User: The target is the FKBP62-like peptidyl-prolyl cis-trans isomerase from Hydra vulgaris, and the binder is a 65-residue minibinder.

Target sequence: MAIELWKRTPTQRIADAYAKNEQAKEQYKNQDFKSAGEYYISSIRDVIPIVLQTSEYEEEVRKLKVTCYSNLAACQLKLKQYDRVIINCNKGLELDPNNVKCLYRRATAHLLCEDIDNAEKDVKKLILLEPNNIAFRQLLSSLKIKVSDKKKFDAKFMRMFMNTS

Starting design: DDSDDEMSKPIMRIAKRFLKKAEKAASSGDSEKSARYTSDAKILLDALAEFSGSEEAIRLLRSLD

Co-folded model of the target and the binder:
Amino acid sequence: MAIELWKRTPTQRIADAYAKNEQAKEQYKNQDFKSAGEYYISSIRDVIPIVLQTSEYEEEVRKLKVTCYSNLAACQLKLKQYDRVIINCNKGLELDPNNVKCLYRRATAHLLCEDIDNAEKDVKKLILLEPNNIAFRQLLSSLKIKVSDKKKFDAKFMRMFMNTS
Amino acid sequence: DDSDDEMSKPIMRIAKRFLKKAEKAASSGDSEKSARYTSDAKILLDALAEFSGSEEAIRLLRSLD
């Protein structure tokens, strides 16, 4: 009796997680990305234990988790917490490897961290999944600029090195 | 894109699955199991109605009385 009074059922966890997700969206709209992120974290915590209680709607629970990780990553991207963005996008992509929101946010975080190789992998997949998506093409253009700048820097460095030796 | 309401679809699918199970349990004469499935469906439909204004969730709740 006492144990069941504080243990939430899977459906109660889903309802609670949904309510928190909607609160997070409200905070995000108000540009309070810290508060939004805290609501998304709390929502994720409600969803994660469901798999231990039942496997009946595993596909739907998987989609709830991916949405939570993706939304949390969006908040963290606004907060410039790029290491956190990559971690949570990785969790989302483990569950849904073709999730365009997780790929886009991970690519953006990699690009802003100057991790050109990983950004390129994610951008190539985004273009393959949605060839006509303008945001993905803009991200590709930003990647090409950084690749060009790196080539110019490397060539300048090699000339300087060769002249001093 | 930062806006996302992808939760409502999988939640509605779960709710409808519970409603289908409630119907099957009722037709098998297991009224207690049917009531439990209906209760679970209502929890999810209430959340959908309250937080997304889902017209479908509202209609389904009304049909359950």

How does this design sit on the target?

Advisor: It uses two helices. All structures and binding outcomes here are computed, and none comes from an assay.

On the binder's first helix, M7, P10, I11, I14 and F18 cover a largely nonpolar patch that includes target I14, Y18, Y57 and L64. Both chains have an I14. Alongside, binder R13 and R17 form salt bridges with target E60, and binder K21 with target E56. The second helix lays D40, I43, L44, A47, L48 and F51 along the target helix running from T11 to E22. From the binder's N-terminal loop, D2 and D4 reach target R105 and K101.

User: What does editing the binder to E6R/I11F do?

Advisor: Predicted affinity decreases sharply. Binder E6 only grazes target T67, whereas I11 nestles among target I14, Y18 and L64. The mutant has no reliable modelled placement, so its contacts are unknown. A phenyl ring may be too large for that space, though the charge reversal could also contribute.

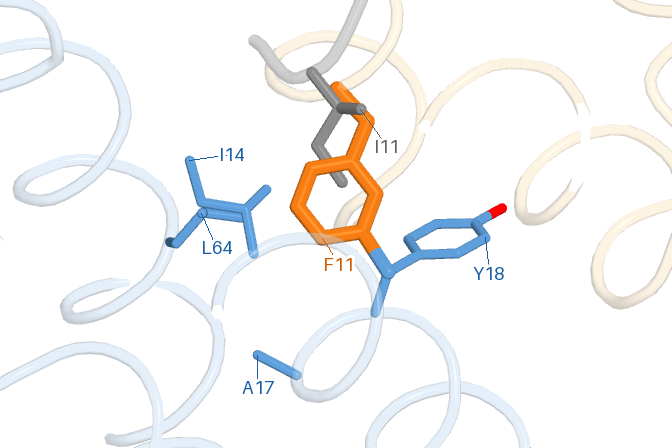
Binder edit I11F, with the old side chain in gray, the new one in orange, and target I14, A17, Y18 and L64 in blue. These views use one predicted model apiece and draw its polar contacts as dashes; the description keeps to bonds found in a majority of the models.

User: What about P10Y/F51L?

Advisor: It is strongly disfavored by the calculation. Binder P10 rests against target E60, K63 and L64, and binder F51 covers target Y18, A19 and E22. No dependable complex emerges afterward. Tyrosine might crowd the first site, or leucine might cover too little of the second.

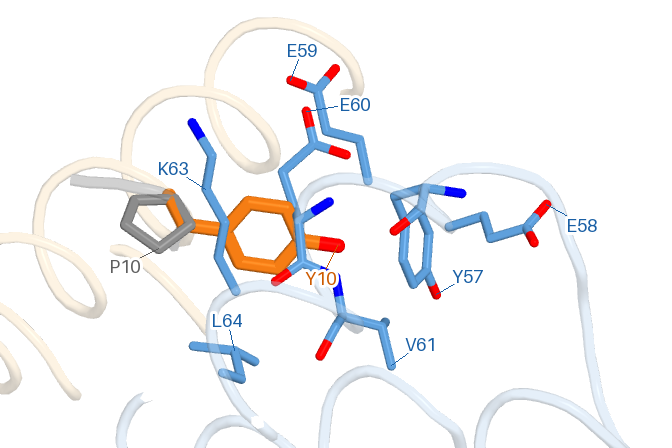
P10Y overlaid on the earlier design's pose, near target E60, K63 and L64.

User: And D2E/S8D?

Advisor: Predicted affinity is far lower. In the starting design, binder D2 pairs with target R105, and binder S8 lies against target Y18. The mutant cannot be placed with confidence. D2E preserves the charge, so an acid pressed against an aromatic ring is the more suspect change, but that is an inference.

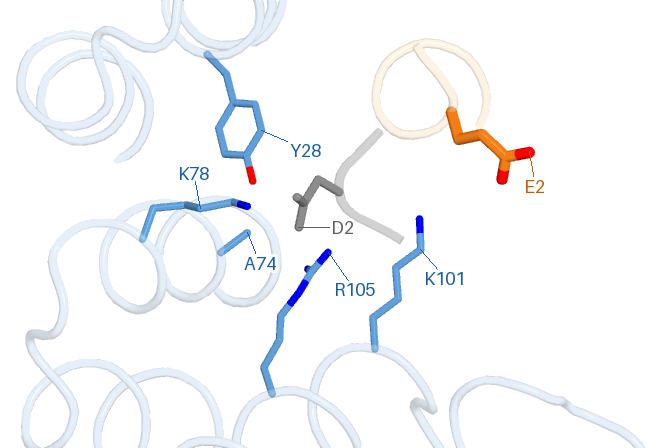
D2E superimposed on the earlier pose, with target K78, K101 and R105.

User: How does D4W/I43S fare?

Advisor: The predicted effect is strongly negative. Tryptophan cannot make binder D4's salt bridge to target K101, and serine offers much less nonpolar surface than binder I43 brings to target T11. Either loss could matter, and the mutant's pose is too uncertain to say more.

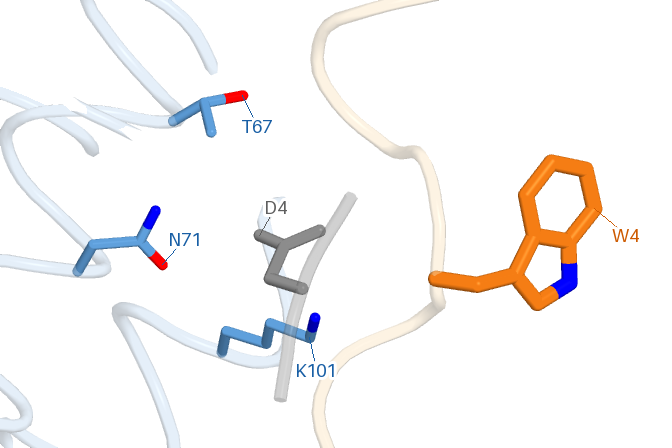
D4W laid onto the earlier pose, beside target T67, N71 and K101.

User: What happens with E6N/P10L?

Advisor: Predicted affinity is about unchanged, so the starting design stays. Binder L10 meets target E60, K63 and L64 as proline does, while N6 has no lasting partner. Binder S8 gains a hydrogen bond to target Y18, and binder L44 reaches target A15. However, binder I11 loses target I14 and L64, and binder R13 loses its salt bridge to target E60. These shifts may cancel out.

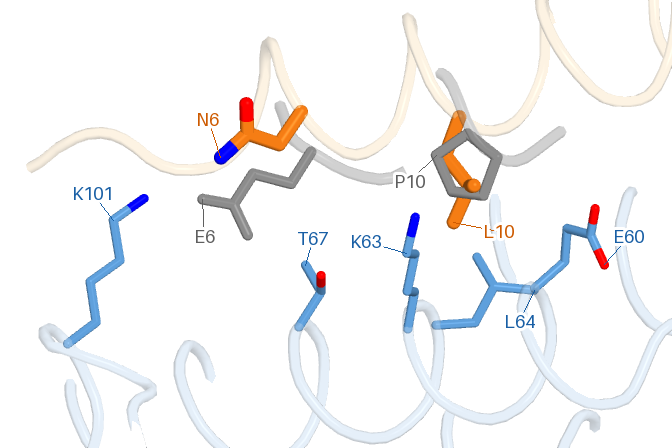
P10L and E6N with target E60, K63, L64 and T67.

User: And D4E/I43L?

Advisor: Predicted affinity decreases. Although binder E4 keeps the charge, it gives up the salt bridge to target K101 and merely brushes target K25. Binder L43 holds target T11 and adds Q12, while binder P10 loses target L64. The salt bridge may depend on side-chain length, though neither edit is tested alone.

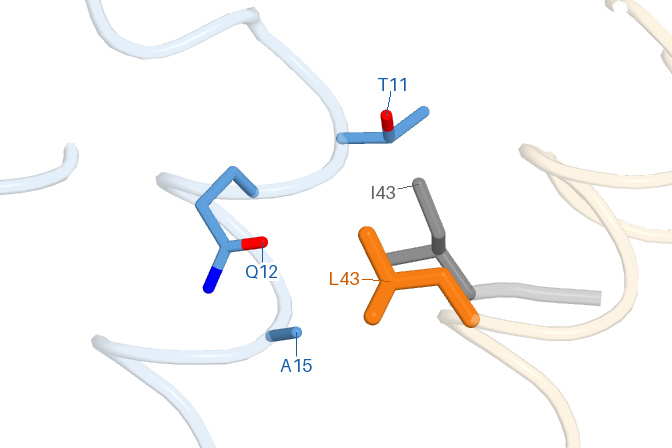
I43L beside target T11, Q12 and A15.

User: What does R36Q/L48M give?

Advisor: Predicted affinity increases, and this becomes the best design so far, with both edits carried forward. Binder position 36 has no persistent target contact before or after, and M48 leans on target Y18 as leucine does. Binder M7 loses target T67, and binder F51 loses target Y18. Flexible methionine may fit the ring better, but the contacts do not explain the gain.

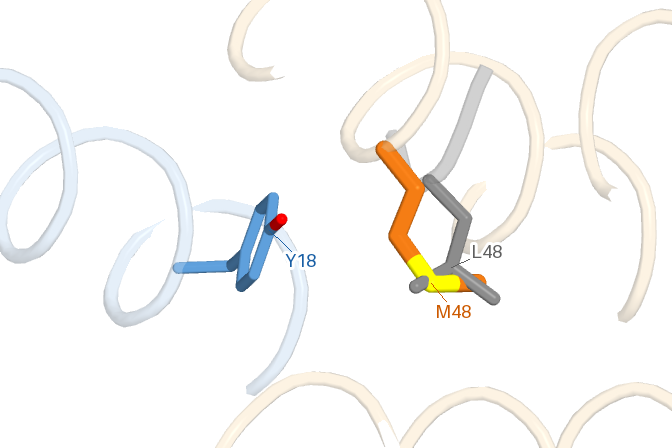
L48M next to target Y18.

User: On that background, what about D5E/P10D?

Advisor: It is computed to be very unfavorable. Binder D5 only skims target K25, while P10 sits against target E60, K63 and L64. The mutant finds no trustworthy pose. Aspartate at position 10 would put a negative charge beside a glutamate and a leucine, a plausible cause.

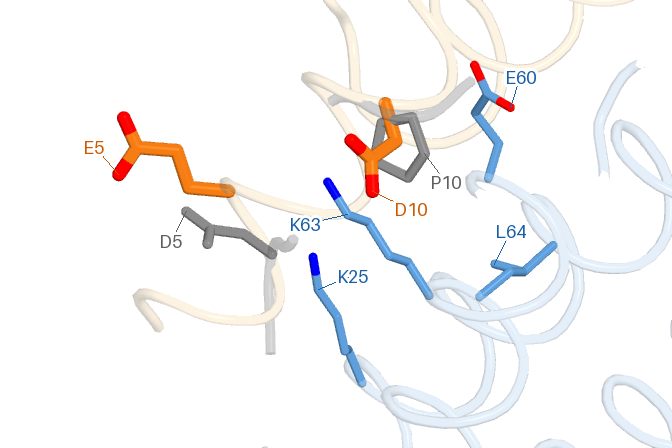
P10D and D5E with target K25, E60, K63 and L64.

User: And F18P/S52G?

Advisor: Predicted affinity is much lower. Binder position 18 loses its contact with target Y57. Glycine removes binder S52's hydrogen bond to target Y18, leaving only glancing contact with target Y18 and E22. New contacts elsewhere, including a salt bridge from binder D5 to target K25, do not appear to compensate. Proline and glycine can also destabilize helices.

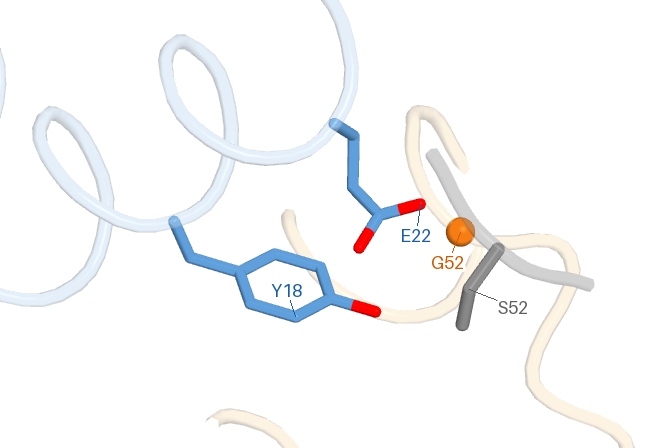
S52G near target Y18 and E22.

User: How about I11W/I14V?

Advisor: The calculation strongly disfavors it. Beforehand, binder I11 fits among target I14, Y18 and L64, and binder I14 lies against target Y57 and E60. Afterward there is no reliable binding geometry. As with I11F, an aromatic ring may overfill position 11, though shortening binder I14 could hurt too.

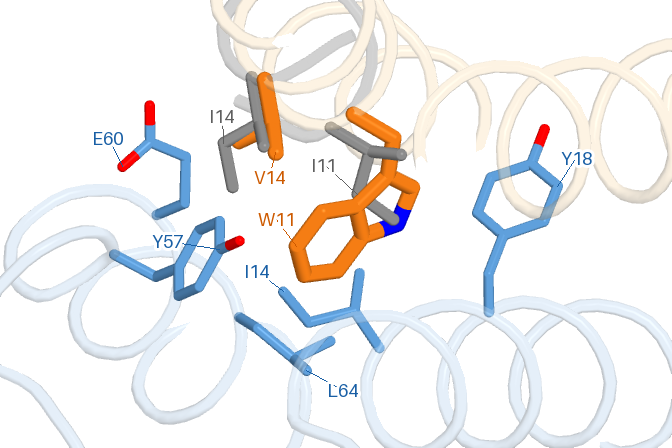
Binder I11W and I14V with target I14, Y18, Y57, E60 and L64.

User: What is the result for L44I/M48W?

Advisor: The predicted effect is large and negative. Binder L44 normally meets target T11 and I14, and binder M48 meets target Y18, but the mutant's placement is unresolved. Isoleucine branches closer to the backbone and tryptophan is bulky and rigid, so either might keep the second helix from settling.

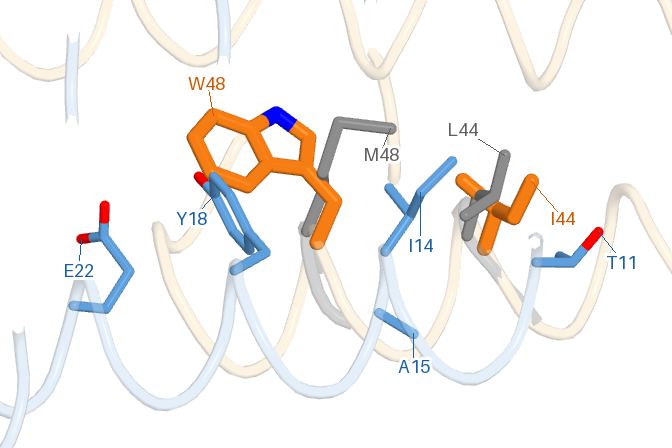
L44I and M48W overlaid on the earlier pose, with target T11, I14, A15 and Y18.

User: And F18V/D40A?

Advisor: Predicted affinity is lower. Binder V18 still touches target Y57, and binder A40 still touches target T11, while binder I43 shifts from target T11 to Q12. The smaller side chains may cover their partners less fully, but the contacts give no clear cause.

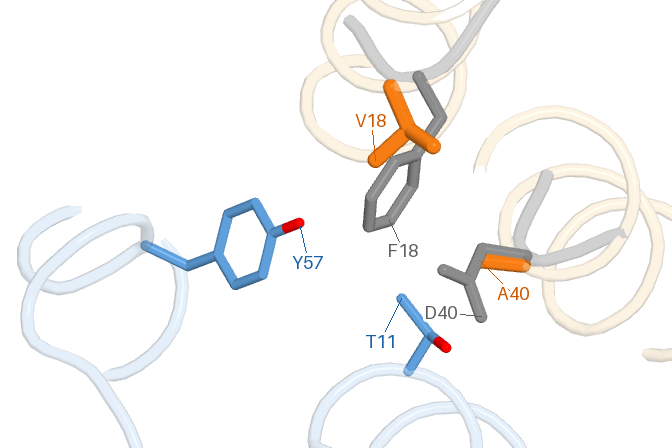
F18V and D40A with target T11 and Y57.

User: What does S8A/I11V do?

Advisor: It is favored by the calculation, and both edits join the best design so far. Binder A8, like the serine, only grazes target Y18. Binder V11 keeps target I14 and Y18 but no longer reaches L64. Alanine may stabilize the helix, or valine may relieve crowding, which would fit the results with aromatic residues at position 11. The credit cannot be divided.

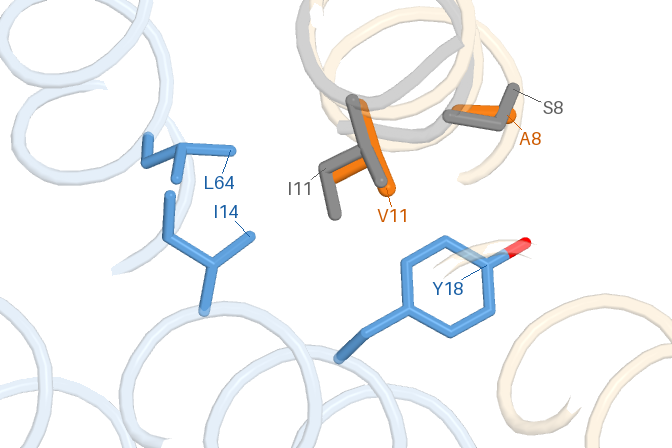
I11V and S8A with target I14, Y18 and L64.

User: From there, what about M7D/P10I?

Advisor: The predicted effect is roughly neutral, and the mutant is not kept. Binder M7 spans target Y18, N21, L64 and T67. Aspartate keeps Y18, hydrogen-bonds to N21 and forms a salt bridge with target K25, but it loses L64 and T67 and approaches the like charge of target E22. Binder I10 retains proline's partners. The polar gains may be offset by repulsion and lost nonpolar contact.

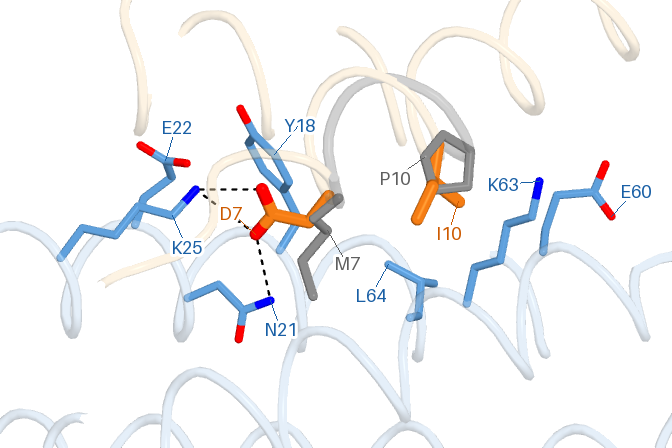
M7D and P10I with target Y18, N21, E22, K25, E60, K63 and L64.

User: And I43R/L44F?

Advisor: Predicted affinity decreases greatly. Binder R43 leaves target T11 for Q12 and A15, while binder F44 keeps target T11, I14 and A15. On the first helix some contacts form, but binder P10, V11 and R13 lose their packing against target L64, I14 and E60, respectively. Extra bulk on one helix may be shifting the other.

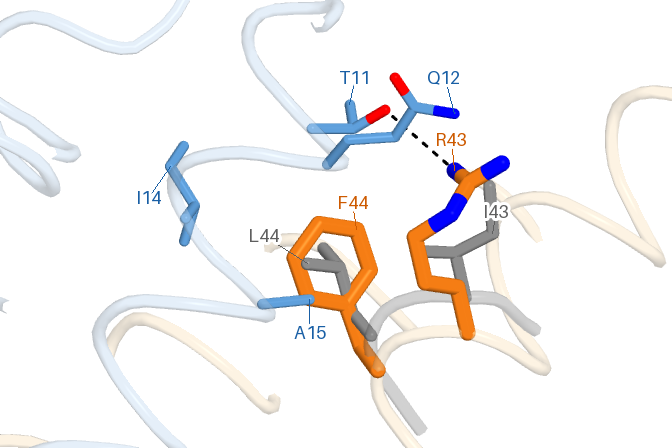
L44F and I43R beside target T11, Q12, I14 and A15.

User: How does P10I/F18L come out?

Advisor: Predicted affinity is higher, making this the best design so far. Binder I10 keeps target E60, K63 and L64, while L18 trades phenylalanine's packing against target Y57 for light contact with target T11 and Y57. Binder I14 now reaches target I14, and binder I43 moves from target T11 to Q12. Isoleucine may suit the helix better than proline. Since M7D/P10I is neutral on the same background, the partner edit matters: F18L may help, M7D may cost something, or both.

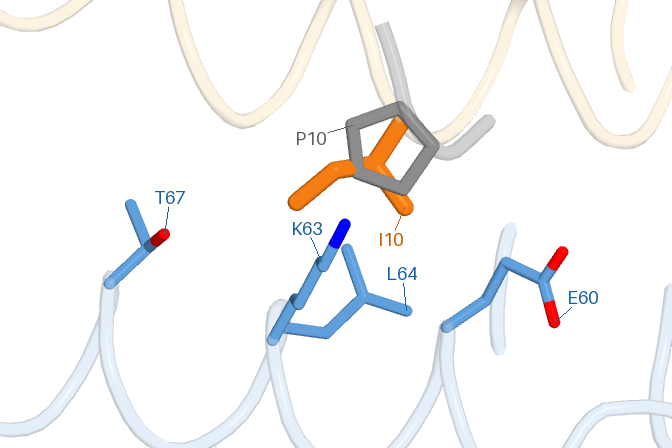
P10I with target E60, K63, L64 and T67.

User: What about I14V/I43Y?

Advisor: It is computed to be highly unfavorable. Binder V14 keeps target Y57 and E60 but loses target I14. Binder Y43 adds target A15 to Q12, and binder D40 loses its hydrogen bond to target T11. Valine may be too short, or tyrosine may displace the second helix.

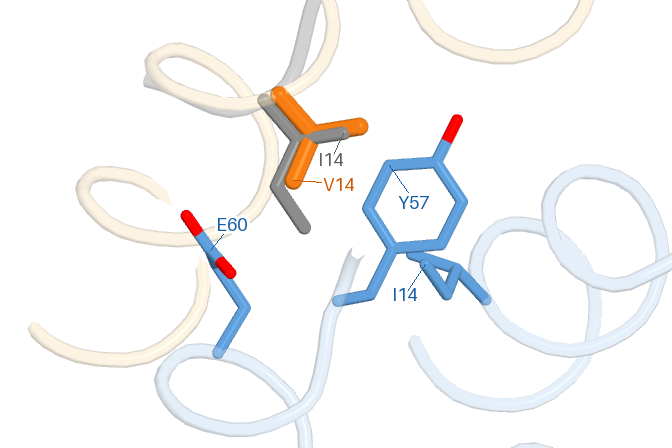
Binder I14V with target I14, Y57 and E60.

User: Which design is best overall?

Advisor: The one carrying S8A/P10I/I11V/F18L/R36Q/L48M. Its predicted affinity is far higher than the starting design's, and its interface is modelled with confidence.

Final design: DDSDDEMAKIVMRIAKRLLKKAEKAASSGDSEKSAQYTSDAKILLDAMAEFSGSEEAIRLLRSLD

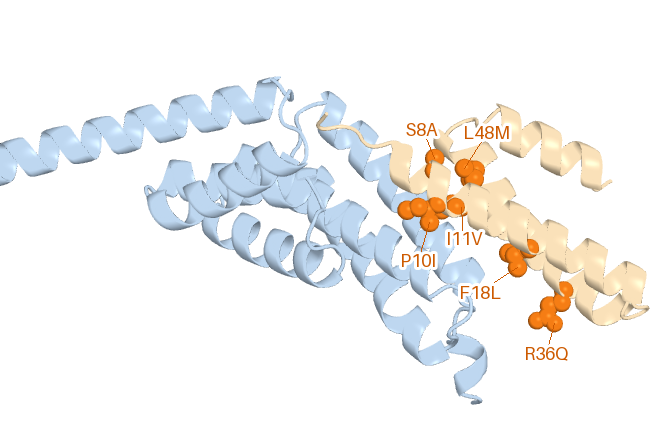
The whole final complex, with the target in pale blue, the binder in pale orange and side chains that differ from the start as orange spheres.

User: What does this target want from a binder?

Advisor: The predictions favor moderately sized nonpolar side chains over target I14, Y18, Y57 and L64. Binder M7, I10, V11 and I14 supply these from the first helix, with a small alanine at position 8 and leucine at 18. On the second helix, binder I43, L44, A47, M48 and F51 follow the target from T11 to E22.

Polar contacts border this core in the favored design. Binder R17 and K21 supply positive charges for target E60 and E56, and binder D40 and S52 hydrogen-bond to target T11 and Y18.

The predictions disfavor mutants with aromatic residues at binder positions 10, 11, 43, 44 or 48, aspartate at 8 or 10, valine at 14, or proline at 18 together with glycine at 52. Every mutant replacing binder D4, I43 or L44 also has lower predicted affinity. Because the edits all come in pairs, these preferences are inferences, but together they favor a close-fitting, mostly aliphatic core with its polar border intact.